Student: The target is a DUF1540 domain-containing protein from Bacillota: MTKLNCCVESCAFNKSECCCLNNIEVGGHKAEAPTNTCCQSFEEKSEAFTNDAMEPEMHLEVACEAKNCVYNSQGMCDAEHIDIAGISASAIGETLCATFHCE

The starting nanobody is: QVQLVESGGRLVQTGGSLRLSCAASGDSFSNISMGWFRQAPGKEREFVAAIYRVGGITYYADSVAGRFTISRDNAKNTVALQMNSLKPEDTAIYYCAARLVSRSRKATDYWGQGTQVTVSS

In silico complex, binder last:
């Protein structure tokens, strides 16, 4: 389980900088920098789809396509803490994993 | 573009069951979250249930939790709402809704025409 902080308050699953999902997927198969990654689980808030009754999670499972990230263990993130960024994102590609690091 | 067609609405008695279906047509069905909303006469449209594209996660309004089940069949591009233990207050036009999520563009919401469900006392 990874502790997640997410500043993407435009996401339907974001509450209090936490995520209401039990698991997320980080994209970025050939990422070389955090900006080449994304939260594939992102979904923009709207009147039709909201999270009013959802409860946030402090820890969740993080699947990750960025196999070259130092924290990637067989497609799963083993970092103790990650940050998802992309304030005011309206699309998946405007989000990123700020914790991504490759050698 | 996504087009949605609901079916299955009819008259049922209190305590009965009914299954609604919604067929989605168009490309990119894997990037679509889907849901059901309802609108009773003289009331605003209200959320009923959703099934998100992420992990097939489902979510229900408190008024239907435990009685209604949403499911999707990605092979047929359909979403269904199984409604059990129906009450007269469930009477409404039920709308299928879809949200197309994009990597580079703002999400787009689509709506069906609605199907009437009437629950007699």
């Amino acid at each position: 389980m990874t502790k997640l902080n997410c500043c993407v308050e435009s996401c339907a699953f974001n509450k209090s900088e936490c995520c209401c999902l039990n698991n997320i997927e980080v994209g970025g198969h050939k990422a070389e920098a955090p900006t080449n990654t994304c939260c594939q689980s992102f979904e923009e808030k709207s009147e039709a789809f909201t999270n009013d009754a959802m409860e946030p999670e402090m820890h969740l499972e993080v699947a990750c396509e960025a196999k070259n990230c130092v924290y990637n263990s067989q497609g799963m993130c083993d970092a103790e803490h990650i940050d998802i960024a992309g304030i005011s994102a309206s699309a998946i590609g405007e989000t990123l994993c700020a914790t991504f690091h490759c050698e | 573009q996504v087009q949605l067609v609901e079916s299955g609405g009819r008259l049922v008695q209190t305590g009965g069951s009914l299954r609604l279906s919604c067929a989605a047509s168009g490309d990119s069905f894997s990037n679509i979250s889907m849901g059901w909303f309802r609108q009773a006469p003289g009331k605003e449209r209200e959320f009923v249930a959703a099934i998100y594209r992420v992990g097939g996660i489902t979510y229900y309004a408190d008024s239907v939790a435990g009685r209604f089940t949403i499911s999707r069949d990605n092979a047929k591009n359909t979403v269904a709402l199984q409604m059990n233990s129906l009450k007269p207050e469930d009477t409404a036009i039920y709308y299928c809704a879809a949200r197309l999520v994009s990597r580079s563009r703002k999400a787009t919401d689509y709506w069906g025409q609605g199907t009437q469900v009437t629950v007699s006392s």

Tutor: All structures and outcomes here come from computation, not experiment.

Student: Numbering sequentially along each chain, does S104N make this binder stickier to the target?

Tutor: No, it is predicted to be about equally sticky. Serine and asparagine both only graze target A91 from this CDR3 position. The starting design remains the running best.

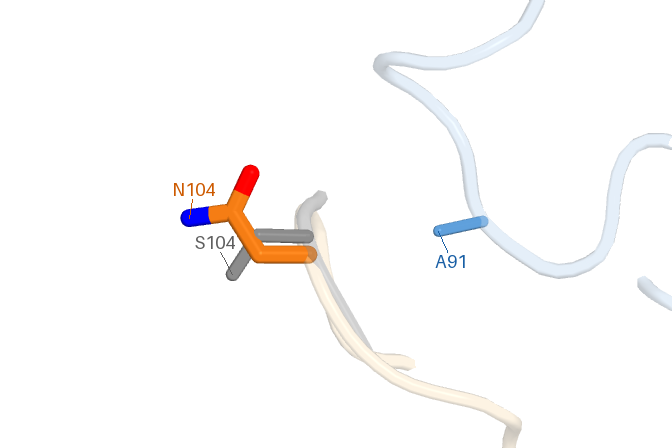
S104N beside target A91, with the old side chain gray, the new one orange and target residues blue. Each close-up shows one of several predicted models, with close polar atoms joined by dashes; the text follows the consensus of the predictions, so the two can differ.

Student: Is the V101T mutant predicted to be the better binder?

Tutor: No, comparable, so it is set aside. Valine in CDR3 rests against target E43 and I92. The similarly shaped threonine keeps only I92, while binder A97 picks up target F49.

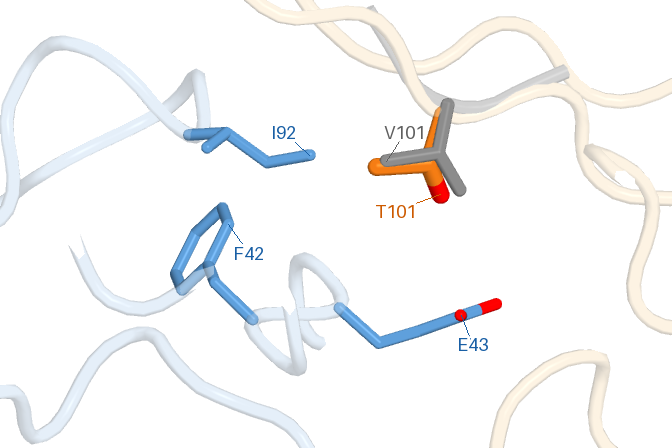
V101T with target F42, E43 and I92.

Student: After S33N/A107L, does the nanobody bind more or less avidly?

Tutor: Less avidly, the prediction suggests. S33 in CDR1 hydrogen-bonds to target E43, and A107 in CDR3 brushes target E44 and S90. The larger replacements may fit poorly, but the mutant has no reliable pose, and neither mutation can be blamed alone.

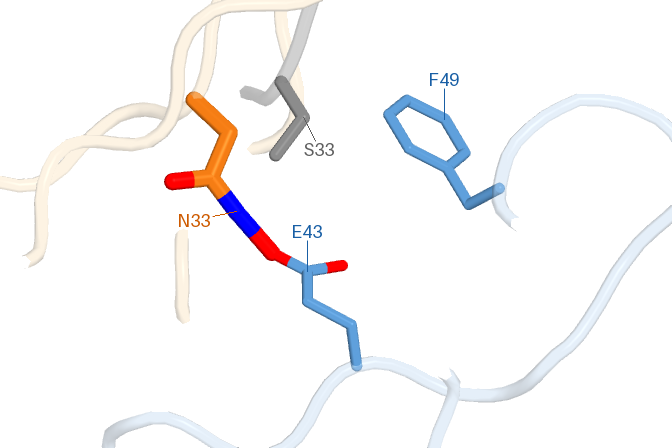
S33N with target E43 and F49.

Student: How would S104Q change engagement with the target?

Tutor: It leaves predicted engagement unchanged and is not kept. Despite its longer reach, glutamine only skims target A91, as serine does. New packing of binder I57 against target L21, and binder R103 against target I92, brings no clear benefit.

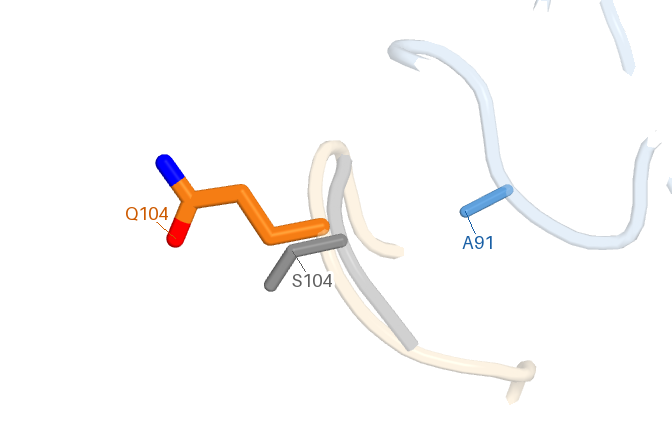
S104Q beside target A91.

Student: Does K106P make the binder stickier?

Tutor: No, about equally sticky in the model, so lysine stays. Proline trades this CDR3 lysine's packing and salt bridge with target E44 for packing against target S90. That charge pair therefore looks replaceable.

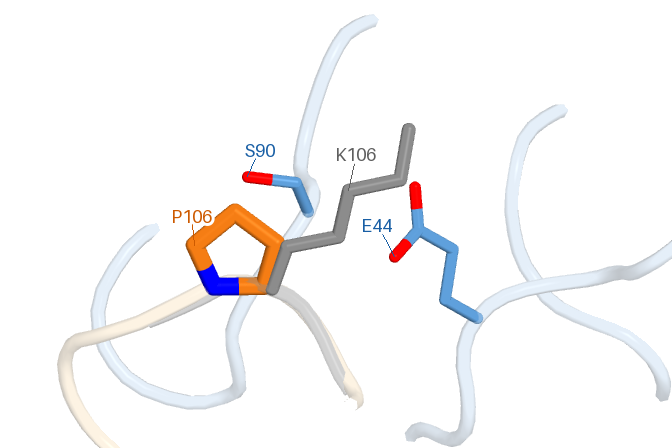
K106P with target E44 and S90.

Student: Is R99N predicted to give a better binder?

Tutor: No, a worse one. R99 in CDR3 lies against target E43 and F49, forms a salt bridge with E43 and hydrogen-bonds to the E44 backbone. Short, neutral asparagine probably cannot cover those roles, though the mutant cannot be placed with confidence.

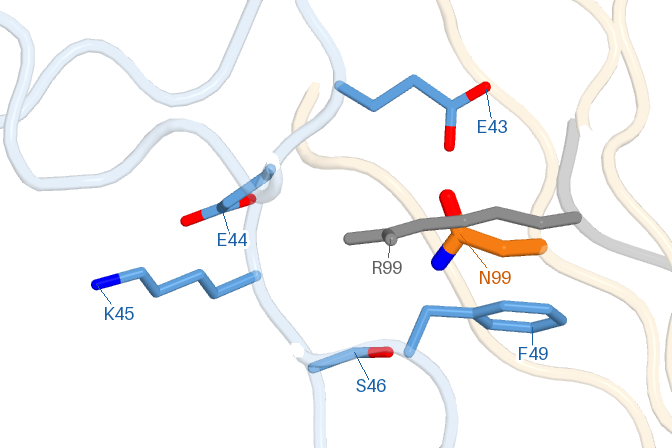
R99N with target E43, E44, S46 and F49.

Student: After S33T, is binding more or less avid?

Tutor: More avid, by prediction, and this becomes the running best. Threonine keeps serine's hydrogen bond to target E43 and adds packing against target F49, plausibly through its extra methyl group. Binder F37 also reaches F49. Binder Y59 gains hydrogen bonds to the target backbone at F49 and T50 but stops packing against target A53, and binder R99 loses its packing against E43.

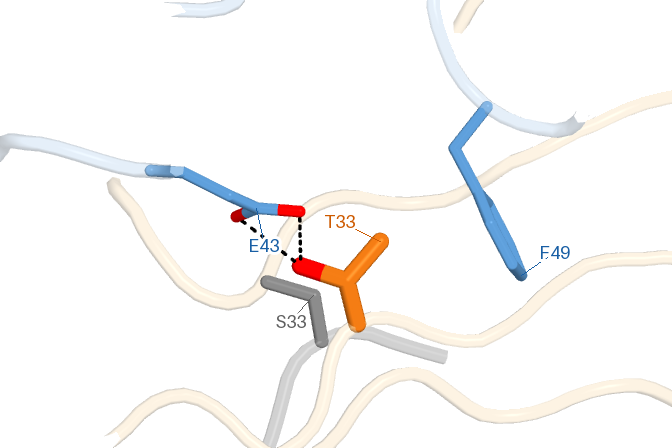
S33T with target E43 and F49.

Student: With T33 carried forward, how would R53G change engagement?

Tutor: It greatly weakens predicted engagement. R53 in CDR2 hydrogen-bonds to the backbone of target Q40 and F42 and forms a salt bridge with target E43. Glycine has no side chain to do either and may also loosen the loop. No dependable pose emerges.

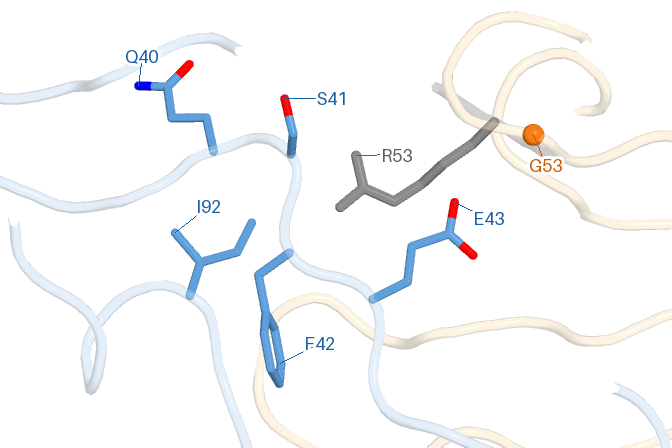
R53G with target Q40, F42 and E43.

Student: Does T33Q make the binder stickier?

Tutor: No, it is predicted to be far less sticky. The mutant's placement is uncertain, but glutamine is probably too long to reproduce threonine's fit against target E43 and F49. Being able to hydrogen-bond is apparently not enough here.

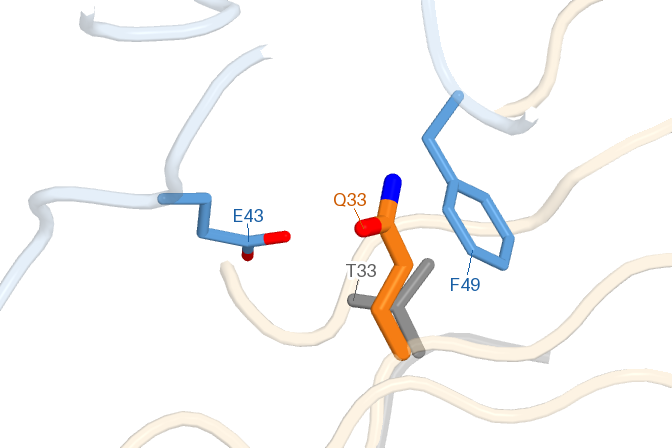
T33Q with target E43 and F49.

Student: Is the S102D mutant predicted to be the better binder?

Tutor: No, predicted worse. S102 in CDR3 makes a backbone-to-backbone hydrogen bond with target I92. Aspartate could in principle make it too, and without a trustworthy pose the contacts do not explain the loss.

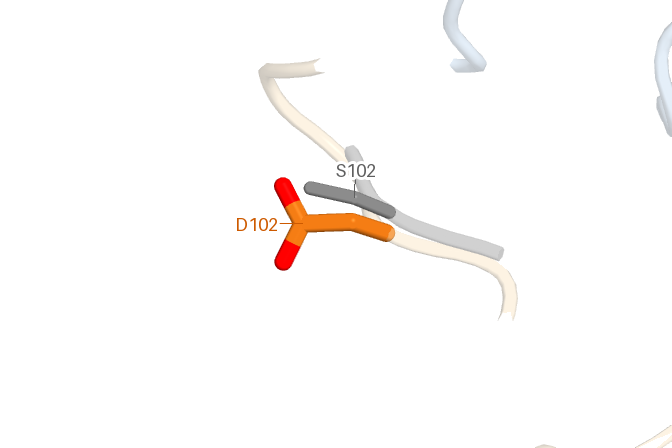
S102D, with no target residue near enough to be drawn.

Student: After Y52F/S102D, does the nanobody bind more or less avidly?

Tutor: Less avidly than the running best, in the model. In CDR2, phenylalanine keeps tyrosine's packing against target F13 and E43 and adds F49 and M54, but loses the hydrogen bond to the F49 backbone, as does binder Y59. Binder D102 loses the backbone bond and only grazes target A91 and I92. Since S102D also fares worse alone, the effect of Y52F is unclear.

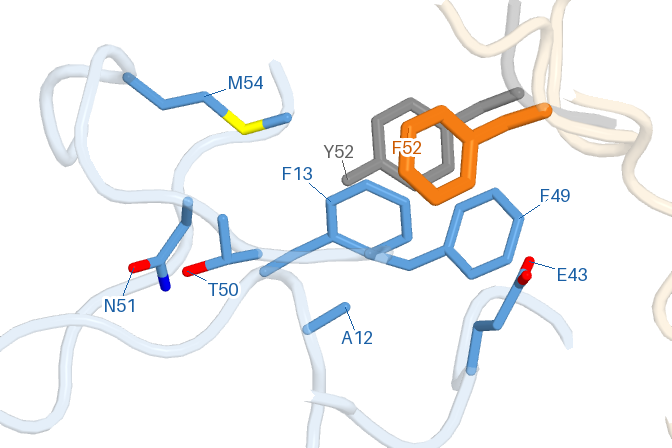
Y52F with target F13, E43, F49 and M54.

Student: How would I32L/R99K change engagement?

Tutor: It strengthens predicted engagement, and both mutations join the running best. Beforehand, binder R99 contacts target S46, F49 and the E44 backbone, but no longer pairs with E43. Lysine gives up S46, keeps the others, and packs against E43 with a salt bridge. Position 32 in CDR1 has no stable target contact either way. That points toward lysine, but neither mutation is tested alone.

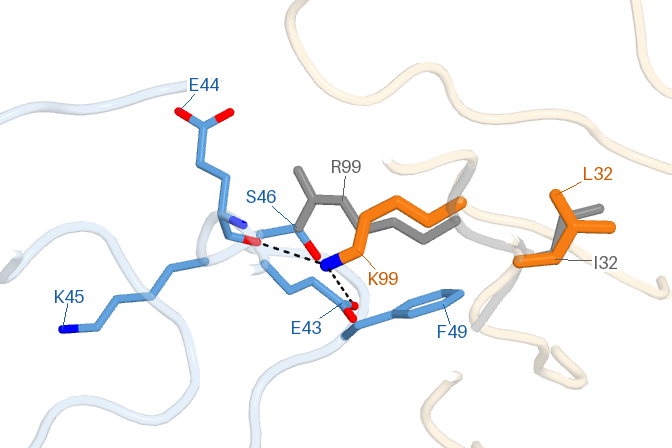
I32L/R99K with target E43, E44, S46 and F49.

Student: Does D109E make the binder stickier?

Tutor: Yes, it is predicted to be stickier, and it is kept. In the running best, this CDR3 aspartate has no steady partner on the target, whereas glutamate hydrogen-bonds to target S46. The charge is the same, so the extra reach probably restores a contact that aspartate makes in the starting design.

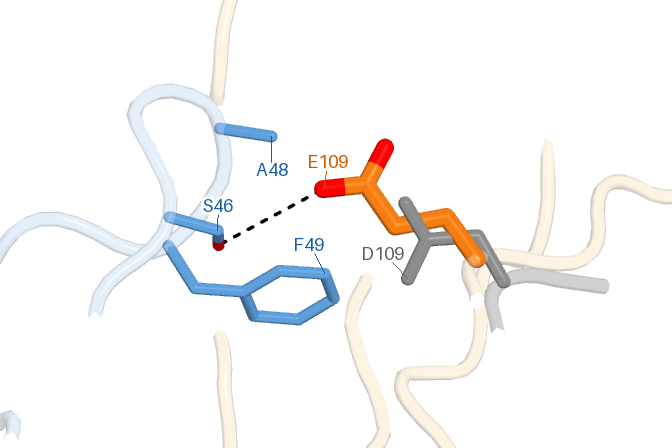
D109E with target S46, A48 and F49.

Student: Is the R53T mutant predicted to bind better?

Tutor: No, far worse. Threonine hydrogen-bonds to target E43 but loses the salt bridge and the bonds to the Q40 and F42 backbone. Binder Y59 also shifts from target F49, T50 and N51 toward A53 and M54. Together with R53G, this suggests that the site needs arginine's length and charged, hydrogen-donating tip.

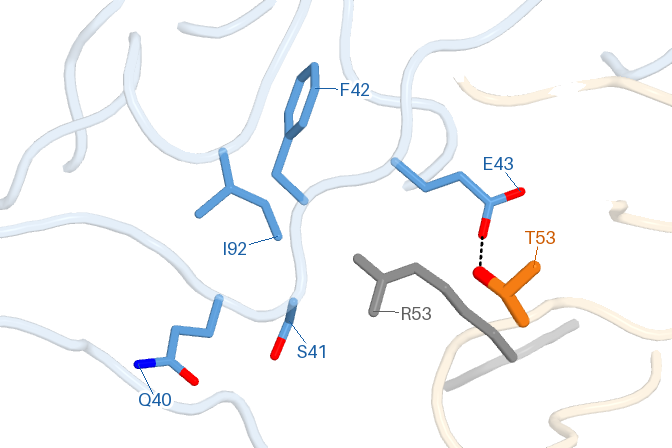
R53T with target Q40, F42 and E43.

Student: After V101T on the current running best, is binding more or less avid?

Tutor: More avid, the prediction suggests, so it is carried forward. As before, threonine keeps valine's packing against target I92 and drops E43, which does not explain the gain. The same mutation is neutral in the starting design, so its value seems to depend on the other mutations present.

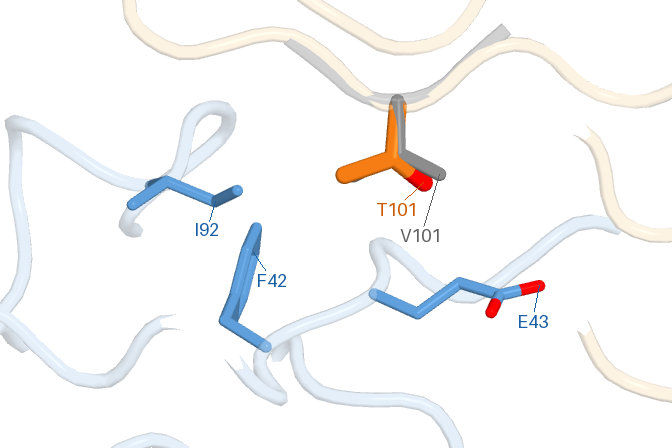
V101T with target F42, E43 and I92.

Student: How would R103Y change engagement?

Tutor: It leaves computed engagement about unchanged, so arginine stays. Both residues bond backbone to backbone with target G93, and tyrosine adds packing against target I92 and G93. This CDR3 position seems to contribute mainly through its main chain.

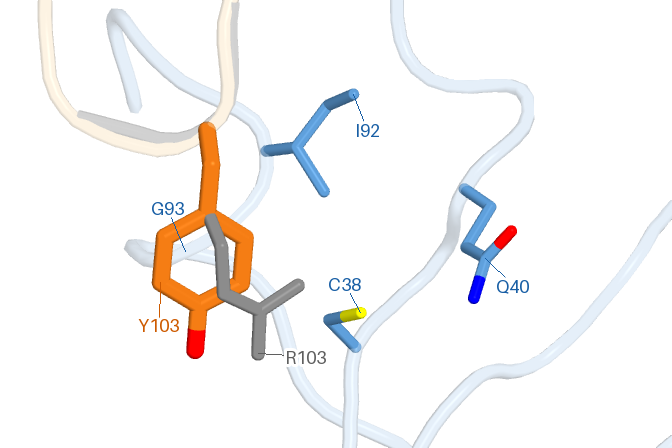
R103Y with target C38, Q40, I92 and G93.

Student: Does Y52M make the binder stickier?

Tutor: No, far less sticky in the model. Tyrosine now rests against target F13 and M54. Methionine keeps F13 but swaps M54 for target L21, S41 and E43. Its neighbours rearrange: binder A50 loses target F49, binder V54 leaves L21 and S41 for target E25, and binder Y59 moves onto F13 and M54. A rigid ring may organize this patch in a way that a flexible chain cannot.

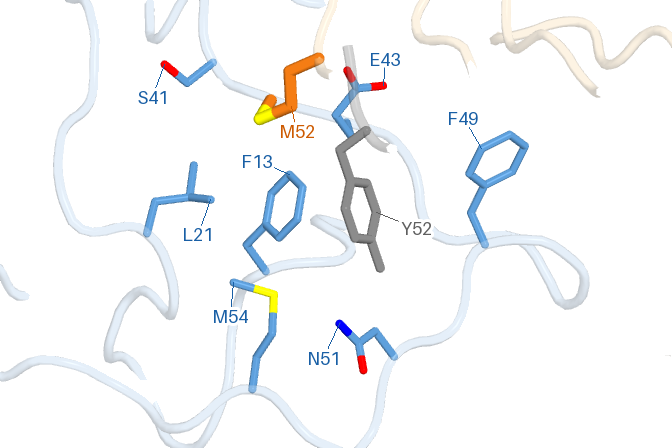
Y52M with target F13, L21, S41, E43 and M54.

Student: Which design is best overall?

Tutor: The one carrying I32L/S33T/R99K/V101T/D109E, which has a confidently modelled interface and is predicted to bind far better than the start: QVQLVESGGRLVQTGGSLRLSCAASGDSFSNLTMGWFRQAPGKEREFVAAIYRVGGITYYADSVAGRFTISRDNAKNTVALQMNSLKPEDTAIYYCAAKLTSRSRKATEYWGQGTQVTVSS

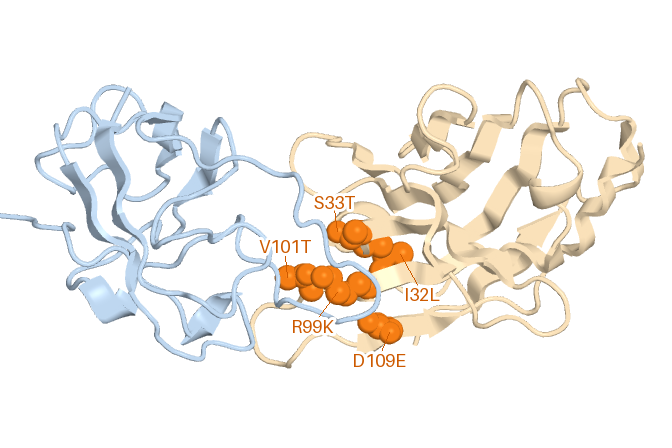
The whole final complex, with the target pale blue, the binder pale orange and the side chains that differ from the start as orange spheres.

Student: What does this target want from a binder?

Tutor: The predictions favor surrounding target E43 with hydrogen-bond donors and positive charge while covering target F49. On the binder, that means a compact threonine at 33, arginine at 53 to reach the target backbone as well, and lysine at 99, supported only together with L32. Binder F37, A50 and A97 complete the packing around F49.

They also favor tyrosine at binder position 52 against target F13 and M54, glutamate at 109 to reach target S46 and, in this setting, threonine at 101 against target I92. Binder S102 and R103 hold target I92 and G93 through backbone hydrogen bonds.

They argue against shortening binder residue 53, and against glutamine at 33, methionine at 52, asparagine at 99 or aspartate at 102. The mutations tried at 103, 104 and 106 make little predicted difference, even when they add contacts.